Target, cell division protein ZapA from Porphyromonas: MASAVSANTSNTPRSPKPYNKLDITVKVGGEVISLKIDREDEGAIRSGAVALSRVLELYRRKYGEAETTEADLLRYTALHFASIVEDARLKAEDQALGIRLERLRDKLDEVLYPHPKD

Starting binder, a nanobody (VHH) numbered sequentially along its chain: QVKLQQSGGGLVQPGGSLRLSCAASESIRNALFLGWYRQAPGNQRELVATIDRIGLKVYADSVKGRFTISRDNAKNTVYLQMNNLEPGDTAVYYCNLENLGSPTDYYDYWGQGTQVTVSS

In silico complex, binder last:
């Protein structure tokens, strides 16, 4: 049987406020960063720090020789993630346009070739 | 599971050219790195060329100016154009795809290898 609860907590009104900030630290490329964040963002920020550090280490392994600085590796890493974000935004923009064009085509078809009854 | 199928090797004379191809069974668009490595008998496998998702290319010093890596995302294929081949380029060439999944996972795929022999 799976354990449902490891600790029994009372239903006291001492819950944190919904907008309380968290003080966290994350490790990025061997450096520690201290942040004060919204509680709801903790998962994404920790996951992002892990992903960033992973990609940075892969770039360091591939390109990290005497002529490539840590700043260069960080720029490549940042561009990698920025390009993913922009690709998603551009794809969403294309999909929105495609939806509008399909709606226009459907409306034109209804005028020219009215839909038969079911 | 990504499969990488290589083609294009063979025997060529010094100064000749070959083009290696590596076709992936899935989209390569979001692969972090695509690369070519080679291994001569008695040596460790060494990097020849990589191209990342943003198009940045890196070459081993021994092949700069002679080899060109490229990718065709529509065909899910990565290429290595090898020009002005030298006997020292003789090796088994392997294509490689590195794909970053979740933040804690890493996937690394290798082609089956293809022999390139440069001999007069």
């Amino acid at each position: 049987m799976a354990s449902a609860v490891s600790a029994n907590t009372s239903n006291t009104p001492r819950s944190p406020k919904p907008y309380n900030k968290l003080d966290i630290t994350v490790k990025v490329g061997g450096e520690v960063i201290s942040l004060k964040i919204d509680r709801e963002d903790e998962g994404a920020i920790r996951s992002g720090a892990v992903a960033l550090s992973r990609v940075l280490e892969l770039y360091r392994r591939k390109y990290g020789e005497a002529e490539t600085t840590e700043a260069d590796l960080l720029r490549y890493t940042a561009l990698h993630f920025a390009s993913i974000v922009e690709d998603a935004r551009l794809k969403a923009e294309d999909q929105a346009l495609g939806i509008r064009l399909e709606r226009l085509r459907d409306k034109l078809d209804e005028v020219l070739y009215p839909h038969p009854k079911d | 599971q990504v499969k990488l199928q290589q083609s294009g090797g063979g025997l060529v004379q010094p100064g000749g050219s070959l083009r290696l191809s590596c076709a992936a069974s899935e989209s390569i668009r979001n692969a972090l790195f695509l690369g070519w490595y080679r291994q001569a008998p008695g040596n460790q496998r060494e990097l020849v060329a990589t191209i990342d998702r943003i198009g940045l290319k890196v070459y081993a010093d021994s092949v700069k100016g002679r080899f060109t890596i490229s990718r065709d995302n529509a065909k899910n294929t990565v290429y290595l154009q090898m020009n002005n081949l030298e006997p020292g380029d003789t090796a088994v060439y392997y294509c490689n795809l590195e794909n970053l999944g979740s933040p804690t996972d890493y996937y690394d795929y290798w082609g089956q290898g293809t022999q390139v022999t440069v001999s007069s």

The site is largely helical. The target presents Leu58, Tyr59, Lys62 and Tyr63 along one stretch, and Tyr76, Leu79, His80, Ser83, Ile84 and Asp87 along another. All three nanobody CDRs make contact. Structures and binding outcomes alike come from prediction, not measurement. Each variant is built on, and compared with, the best design so far, called the incumbent.

## Variant 1: position 103

In the predictions, Pro103→Leu appears to be neutral. The CDR3 proline rests against target Ala51, whereas leucine only grazes it, suggesting that this contact contributes little. The starting design remains the incumbent.

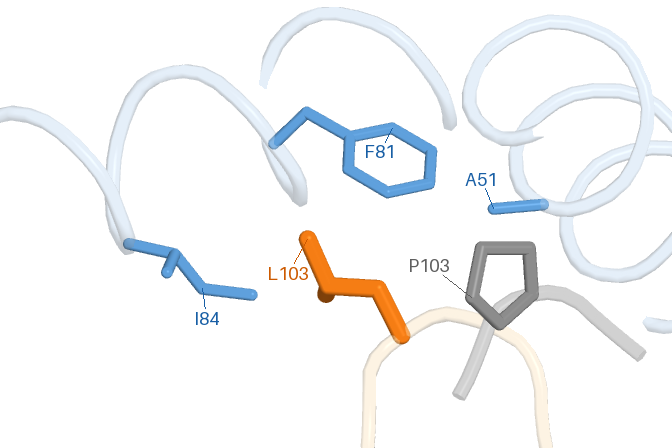
Pro103→Leu near target Ala51, Phe81 and Ile84, with the old binder laid onto the new pose, the old side chain gray, the new one orange and target residues blue. In every panel, a dashed line is a polar contact in that particular model; some don't hold up in repeat predictions, and the text doesn't count them.

## Variant 2: positions 32, 52 and 98

If Leu32→Glu/Asp52→Glu/Glu98→Asn is introduced, binding is likely to be poorer. In the incumbent, Leu32 lies against target Leu58 and His80, Asp52 hydrogen-bonds to target Tyr59, and Glu98 pairs with target Arg61 and Lys62. The variant cannot be placed reliably, so its contacts are unknown. Charging a nonpolar contact and removing salt bridges are both plausible costs, and the edits are dropped.

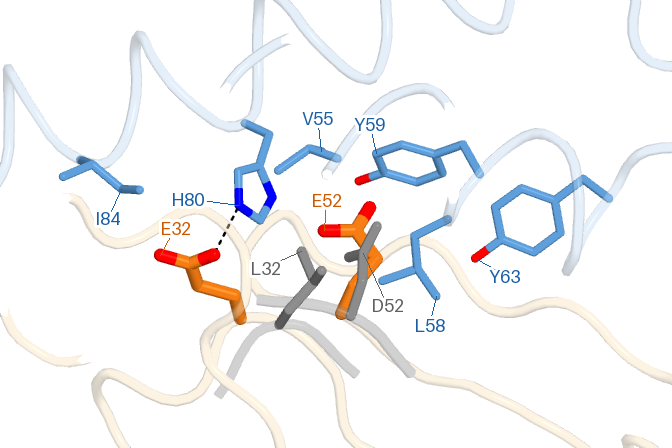
Leu32→Glu/Asp52→Glu with target Leu58, Tyr59, Tyr63 and His80.

## Variant 3: positions 56, 103 and 106

For Leu56→Val/Pro103→Glu/Tyr106→Phe, predicted binding is lower. The original residues contact target Tyr63 and Tyr76, Ala51, and Leu58, respectively. Shorter valine may fill the space by the tyrosines less well, but no dependable pose emerges and the effects cannot be separated. The incumbent stands.

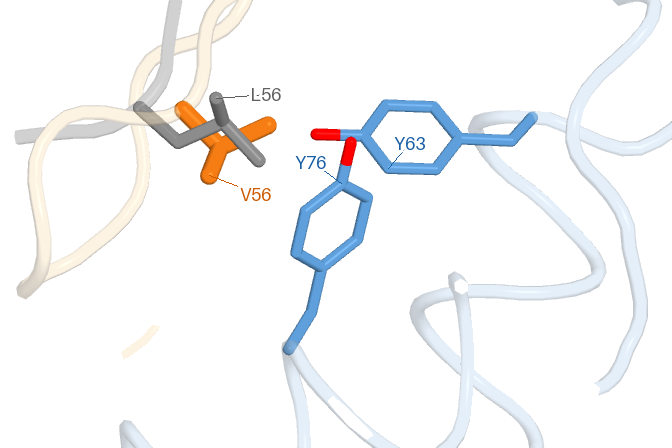
Leu56→Val with target Tyr63 and Tyr76.

## Variant 4: position 52

Our model suggests that Asp52→Pro enhances recognition of the target. This CDR2 position gives up its hydrogen bond to target Tyr59 and now packs against both Tyr59 and Tyr63. Nearby binder Ile54 gains contact with target Tyr59 and His80. A compact nonpolar ring probably suits these aromatics better than a carboxylate, which is costly to strip of water. The variant becomes the incumbent.

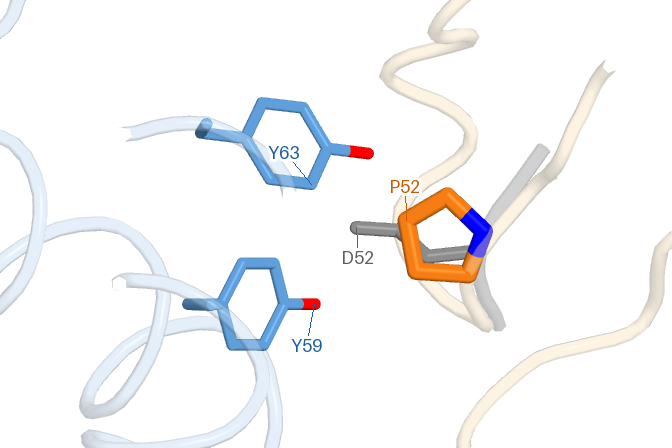
Asp52→Pro with target Tyr59 and Tyr63.

## Variant 5: position 54

As modelled, Ile54→Tyr leaves binding about the same. Tyrosine preserves the CDR2 packing with target Tyr76, Leu79 and His80, adds a hydrogen bond to Ser83, and trades packing on Tyr59 for a backbone hydrogen bond. Binder Phe33 and Pro52 lose touch with target Tyr63, which may offset the gains. Ile54 stays.

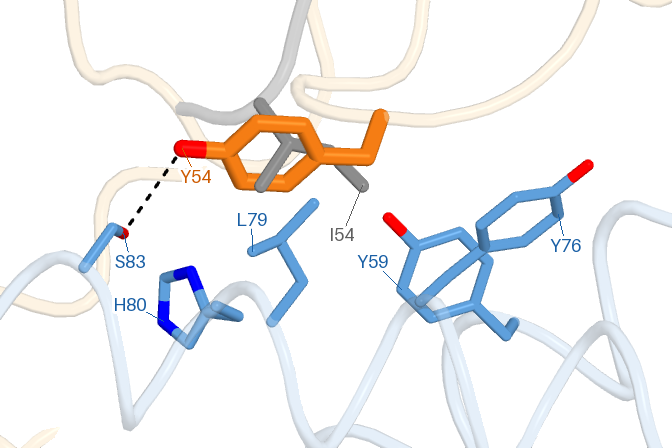
Ile54→Tyr with target Tyr59, Tyr76, Leu79, His80 and Ser83.

## Variant 6: position 53

If Arg53→Lys is made, predicted binding is comparable. The CDR2 arginine packs against target His80 and Ile84, hydrogen-bonds to Ser83 and forms a salt bridge with Asp87, while lysine merely brushes Ser83. The contacts do not explain why so large a change costs so little. Arg53 is retained.

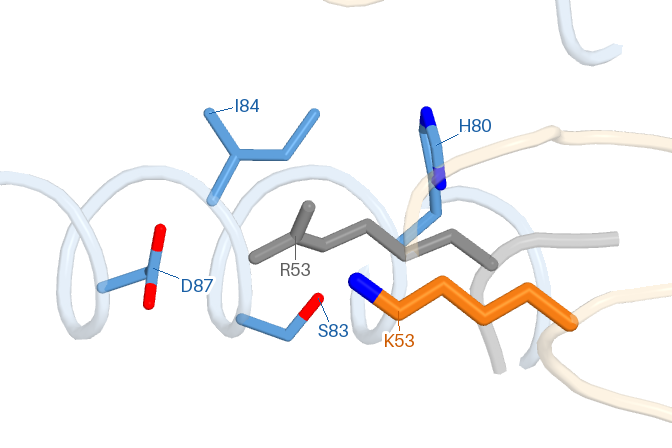
Arg53→Lys with target His80, Ser83, Ile84 and Asp87.

## Variant 7: position 104

For Thr104→Glu, computed binding is steady. The CDR3 threonine skims target Val50 and Arg54, and glutamate skims only Val50, forming no salt bridge with the arginine. The position seems peripheral, and the edit is not kept.

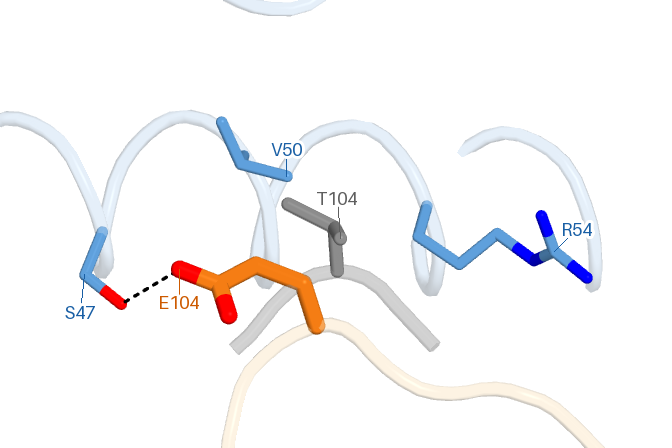
Thr104→Glu with target Ser47, Val50 and Arg54.

## Variant 8: position 105

The model suggests that Asp105→Arg does not appreciably affect recognition. Neither residue holds a contact with the target, which probably explains why this CDR3 charge reversal is tolerated. The incumbent is unchanged.

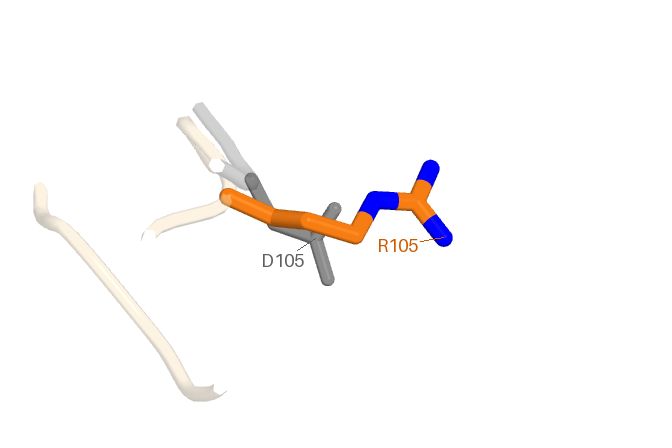
Asp105→Arg, with no target residue close enough to be drawn.

## Variant 9: position 52

In the predictions, Pro52→Asn appears to compromise binding. Asparagine replaces packing against target Tyr59 and Tyr63 with hydrogen bonds to both, while binder Leu32 and Arg53 lose contact with target His80. Polar bonds here seem a poor exchange for nonpolar contact, consistent with the earlier aspartate. Pro52 stays.

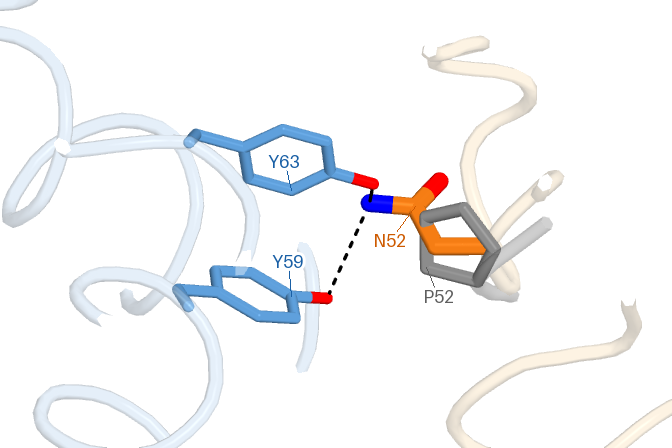
Pro52→Asn with target Tyr59 and Tyr63.

## Variant 10: position 29

With Arg29→His, binding is likely to be comparable. The CDR1 arginine forms a salt bridge with target Asp87 but also lies near the positive Lys91; histidine makes only slight contact with Asp87. Losing attraction and repulsion together may balance out. Arg29 is retained.

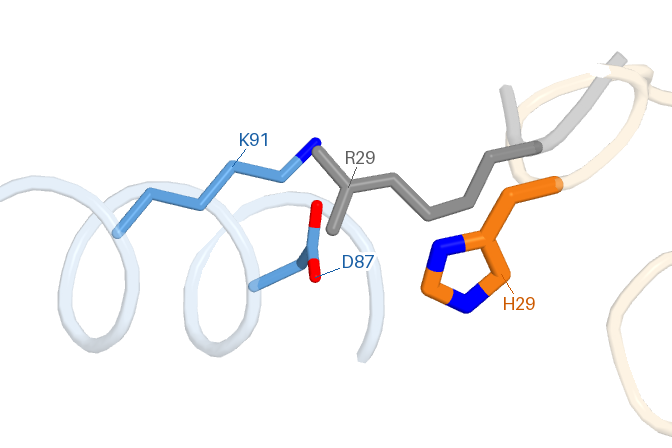
Arg29→His with target Asp87 and Lys91.

## Variant 11: positions 30, 52 and 54

For Asn30→Arg/Pro52→Ile/Ile54→Trp, predicted binding is lower. Arg30 turns a glancing contact with target Asp87 into a salt bridge, but approaches Lys91. Ile52 extends its packing to target Tyr76, while Trp54 keeps Tyr76 and Leu79 but loses Tyr59 and His80. Binder Leu32 and Arg53 also leave target His80. Added CDR2 bulk may disturb the fit, though no edit is isolated. All are discarded.

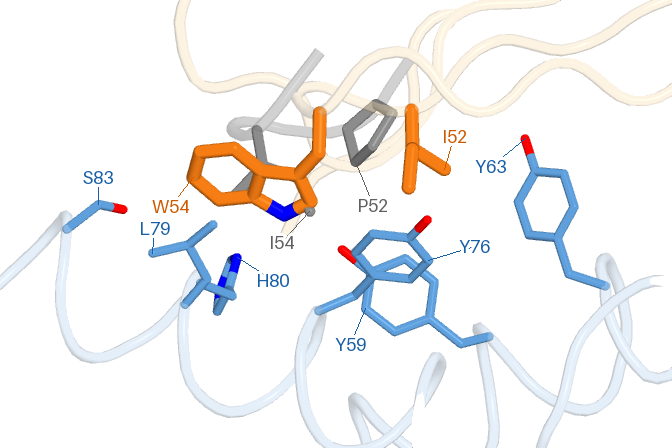
Pro52→Ile/Ile54→Trp with target Tyr59, Tyr63, Tyr76, Leu79 and His80.

## Variant 12: position 52

Our model suggests that Pro52→Leu hinders recognition. Leucine still meets target Tyr59 and Tyr63, but binder Ile54 loses its packing with target Tyr59 and His80. Nonpolar character alone is apparently insufficient, as the larger side chain may displace its neighbors. Pro52 is kept.

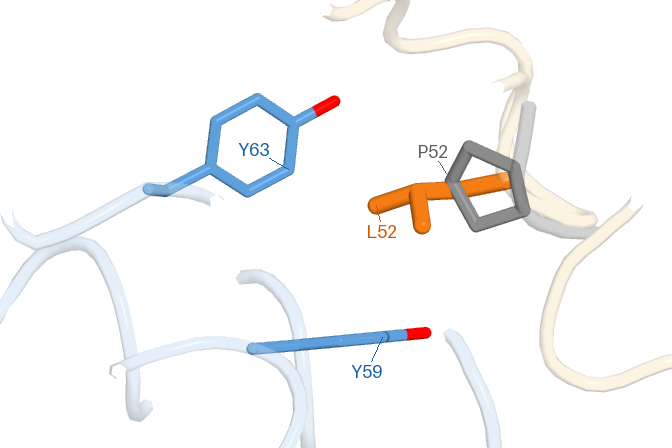
Pro52→Leu with target Tyr59 and Tyr63.

## Variant 13: positions 58 and 107

As modelled, Val58→Lys/Tyr107→Arg appears to boost binding. In CDR2, valine contacts only target Tyr63. Lysine keeps that contact, adds packing against target Lys62, and reaches Glu65, in a target loop, to form a salt bridge. CDR3 position 107 has no lasting contact before or after. The lysine's long, charge-tipped chain is the likelier contributor, though it is not tested alone. Both edits enter the incumbent.

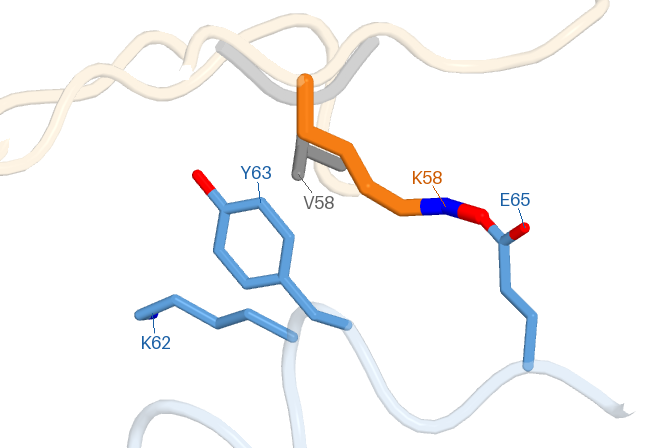
Val58→Lys with target Lys62, Tyr63 and Glu65.

## Variant 14: positions 99 and 107

If Asn99→Arg/Arg107→Tyr is introduced, predicted binding is comparable. Neither CDR3 position engages the target in either form. Restoring Tyr107 without evident cost supports a role for binder Lys58 in the preceding gain, although Arg99 complicates the comparison. The incumbent keeps Asn99 and Arg107.

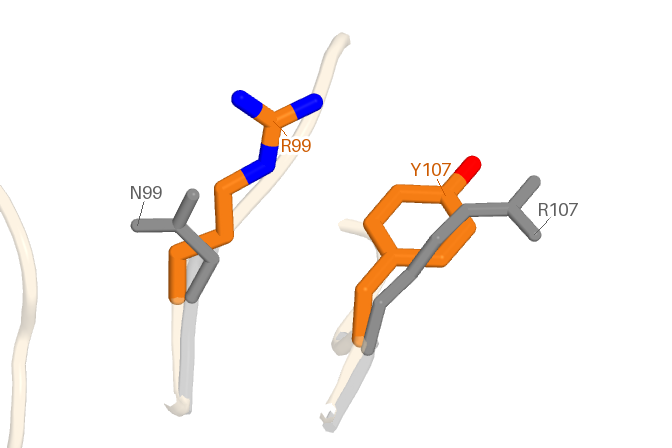
Asn99→Arg/Arg107→Tyr, with no target residue close enough to be drawn.

## Variant 15: positions 32 and 104

For Leu32→Arg/Thr104→Val, computed binding is lower. Arginine preserves leucine's contact with target His80, while valine loses the contact threonine makes with target Val50 in this incumbent. A charge may be unwelcome in the largely nonpolar surroundings of CDR1 position 32, as with the earlier glutamate, but neither was tried alone. Both edits are dropped.

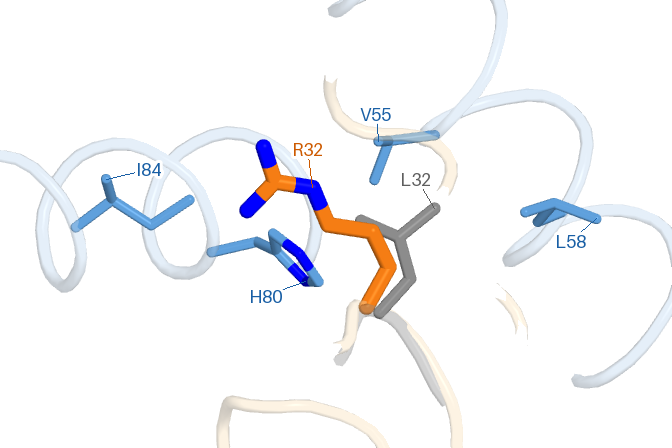
Leu32→Arg with target Val55, Leu58, His80 and Ile84.

## Variant 16: positions 33, 56 and 98

The model suggests that Phe33→Trp/Leu56→Gln/Glu98→Gly severely hinders recognition. In the incumbent, Phe33 sits against target Leu58, Tyr59 and Lys62, Leu56 against target Tyr63 and Tyr76, and Glu98 pairs with target Lys62. The variant's placement is too uncertain to read contacts from. Crowding by tryptophan, polarity from glutamine and removal of the carboxylate could each contribute. The incumbent stands.

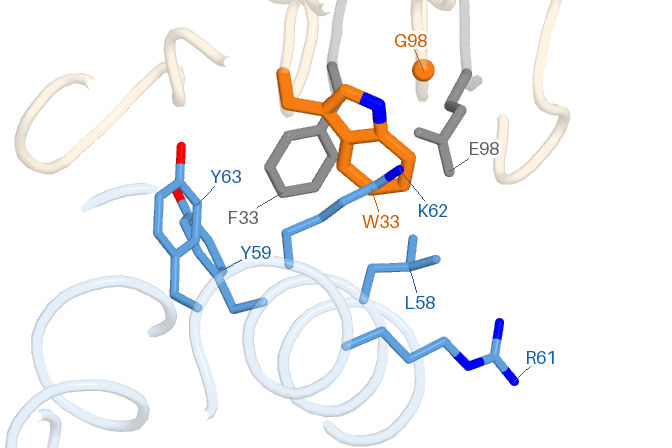
Phe33→Trp/Glu98→Gly with target Leu58, Tyr59, Arg61, Lys62 and Tyr63.

## Variant 17: positions 30, 52 and 108

In the predictions, Asn30→Asp/Pro52→Ala/Asp108→Glu appears to boost binding. Alanine contacts target Tyr59 and Tyr63, where proline in this incumbent reaches only Tyr59. Binder Phe33 regains target Tyr63, and binder Leu32 shifts from target His80 to Leu58. Position 30, previously out of contact, now brings a like charge near target Asp87, and position 108 stays clear of the target. The small alanine may let the loops settle more closely, but its effect is not isolated. All three edits are carried forward.

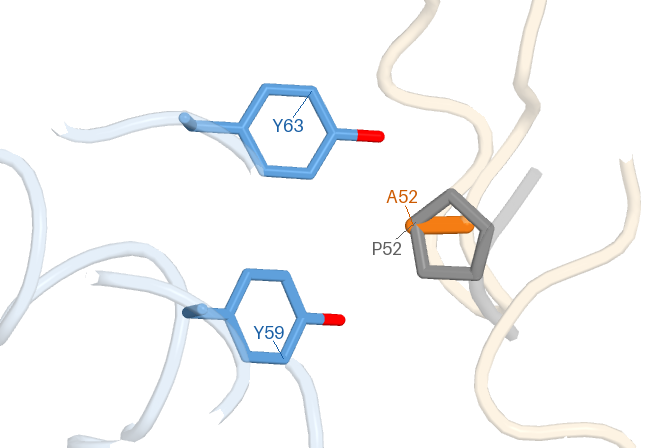
Pro52→Ala with target Tyr59 and Tyr63.

## Variant 18: positions 100, 103 and 104

With Leu100→Glu/Pro103→Tyr/Thr104→Trp, binding is likely to be poorer. In CDR3, position 100 exchanges packing on target Arg54 for a salt bridge. Tyr103 loses proline's contacts with target Val50 and Ala51, while position 104, previously free, now meets Ala51. Binder Leu32 also loses target Leu58. The bulky aromatics may reposition the loop at a cost the salt bridge does not repay. None is kept.

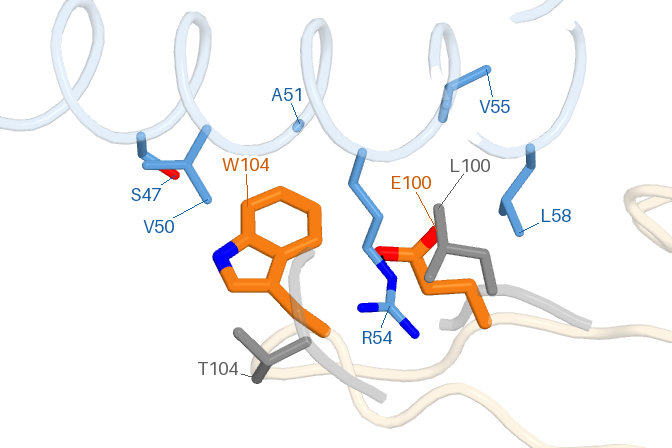
Leu100→Glu/Thr104→Trp with target Val50, Ala51, Arg54 and Leu58.

## Variant 19: positions 54, 56 and 104

For Ile54→Leu/Leu56→Ile/Thr104→Ser, predicted binding is far lower. Leu54 keeps target Tyr76 and Leu79 but loses His80, as does binder Arg53. Ile56 preserves leucine's packing with target Tyr63 and Tyr76 and its backbone hydrogen bond to Tyr63, while Ser104 newly grazes target Arg54. Altered side-chain branching may spoil the CDR2 fit, but these modest contact changes do not account for the size of the drop. The incumbent stands.

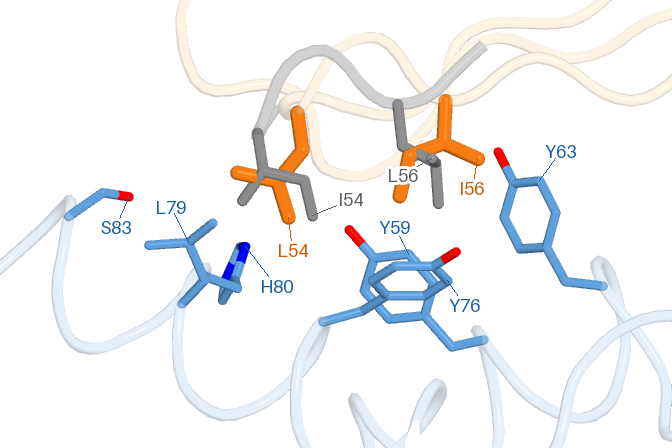
Ile54→Leu/Leu56→Ile with target Tyr63, Tyr76, Leu79 and His80.

## Final design

The best design overall is variant 17, which differs from the start by Asn30→Asp/Asp52→Ala/Val58→Lys/Tyr107→Arg/Asp108→Glu. Its predicted binding is far better than the starting design's, and its interface is modelled with moderate confidence.

Final sequence: QVKLQQSGGGLVQPGGSLRLSCAASESIRDALFLGWYRQAPGNQRELVATIARIGLKKYADSVKGRFTISRDNAKNTVYLQMNNLEPGDTAVYYCNLENLGSPTDYREYWGQGTQVTVSS

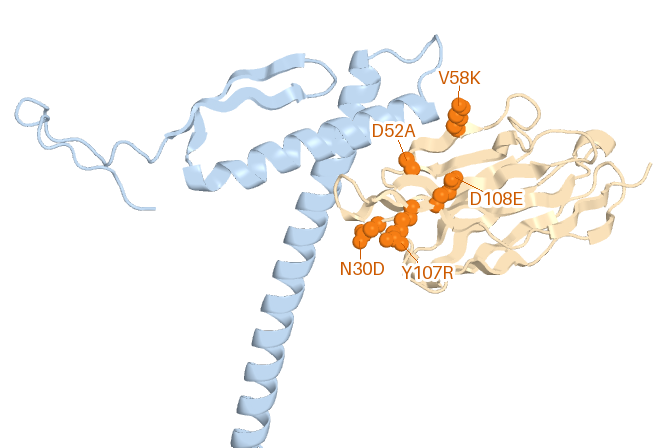
The final complex, with the target pale blue, the binder pale orange and side chains that differ from the start as orange spheres.

## What the target wants

The predictions favor close nonpolar packing around target Leu58, Tyr59, Tyr63, Tyr76, Leu79 and His80. The clearest preference is at binder position 52, facing target Tyr59 and Tyr63, where compact proline or alanine features in the better designs and aspartate, asparagine and leucine all trail proline. Binder Leu32, Phe33, Ile54 and Leu56 complete this surface. Tyrosine is tolerated at 54, but other replacements at these positions occur only in combinations predicted to bind worse, so retaining them is the cautious choice.

Around that core, the predictions favor lysine at binder position 58, reaching target Glu65, and retention of binder Glu98 opposite target Lys62, though neither is tested alone. Binder Arg29 and Arg53, near target Asp87, accept histidine and lysine respectively, and CDR3 positions 103 to 105 tolerate the single edits tried. The changes to avoid are polar or large side chains at 52 and, more tentatively, charge at 32, altered branching at 54 and 56, and paired bulky aromatics at 103 and 104.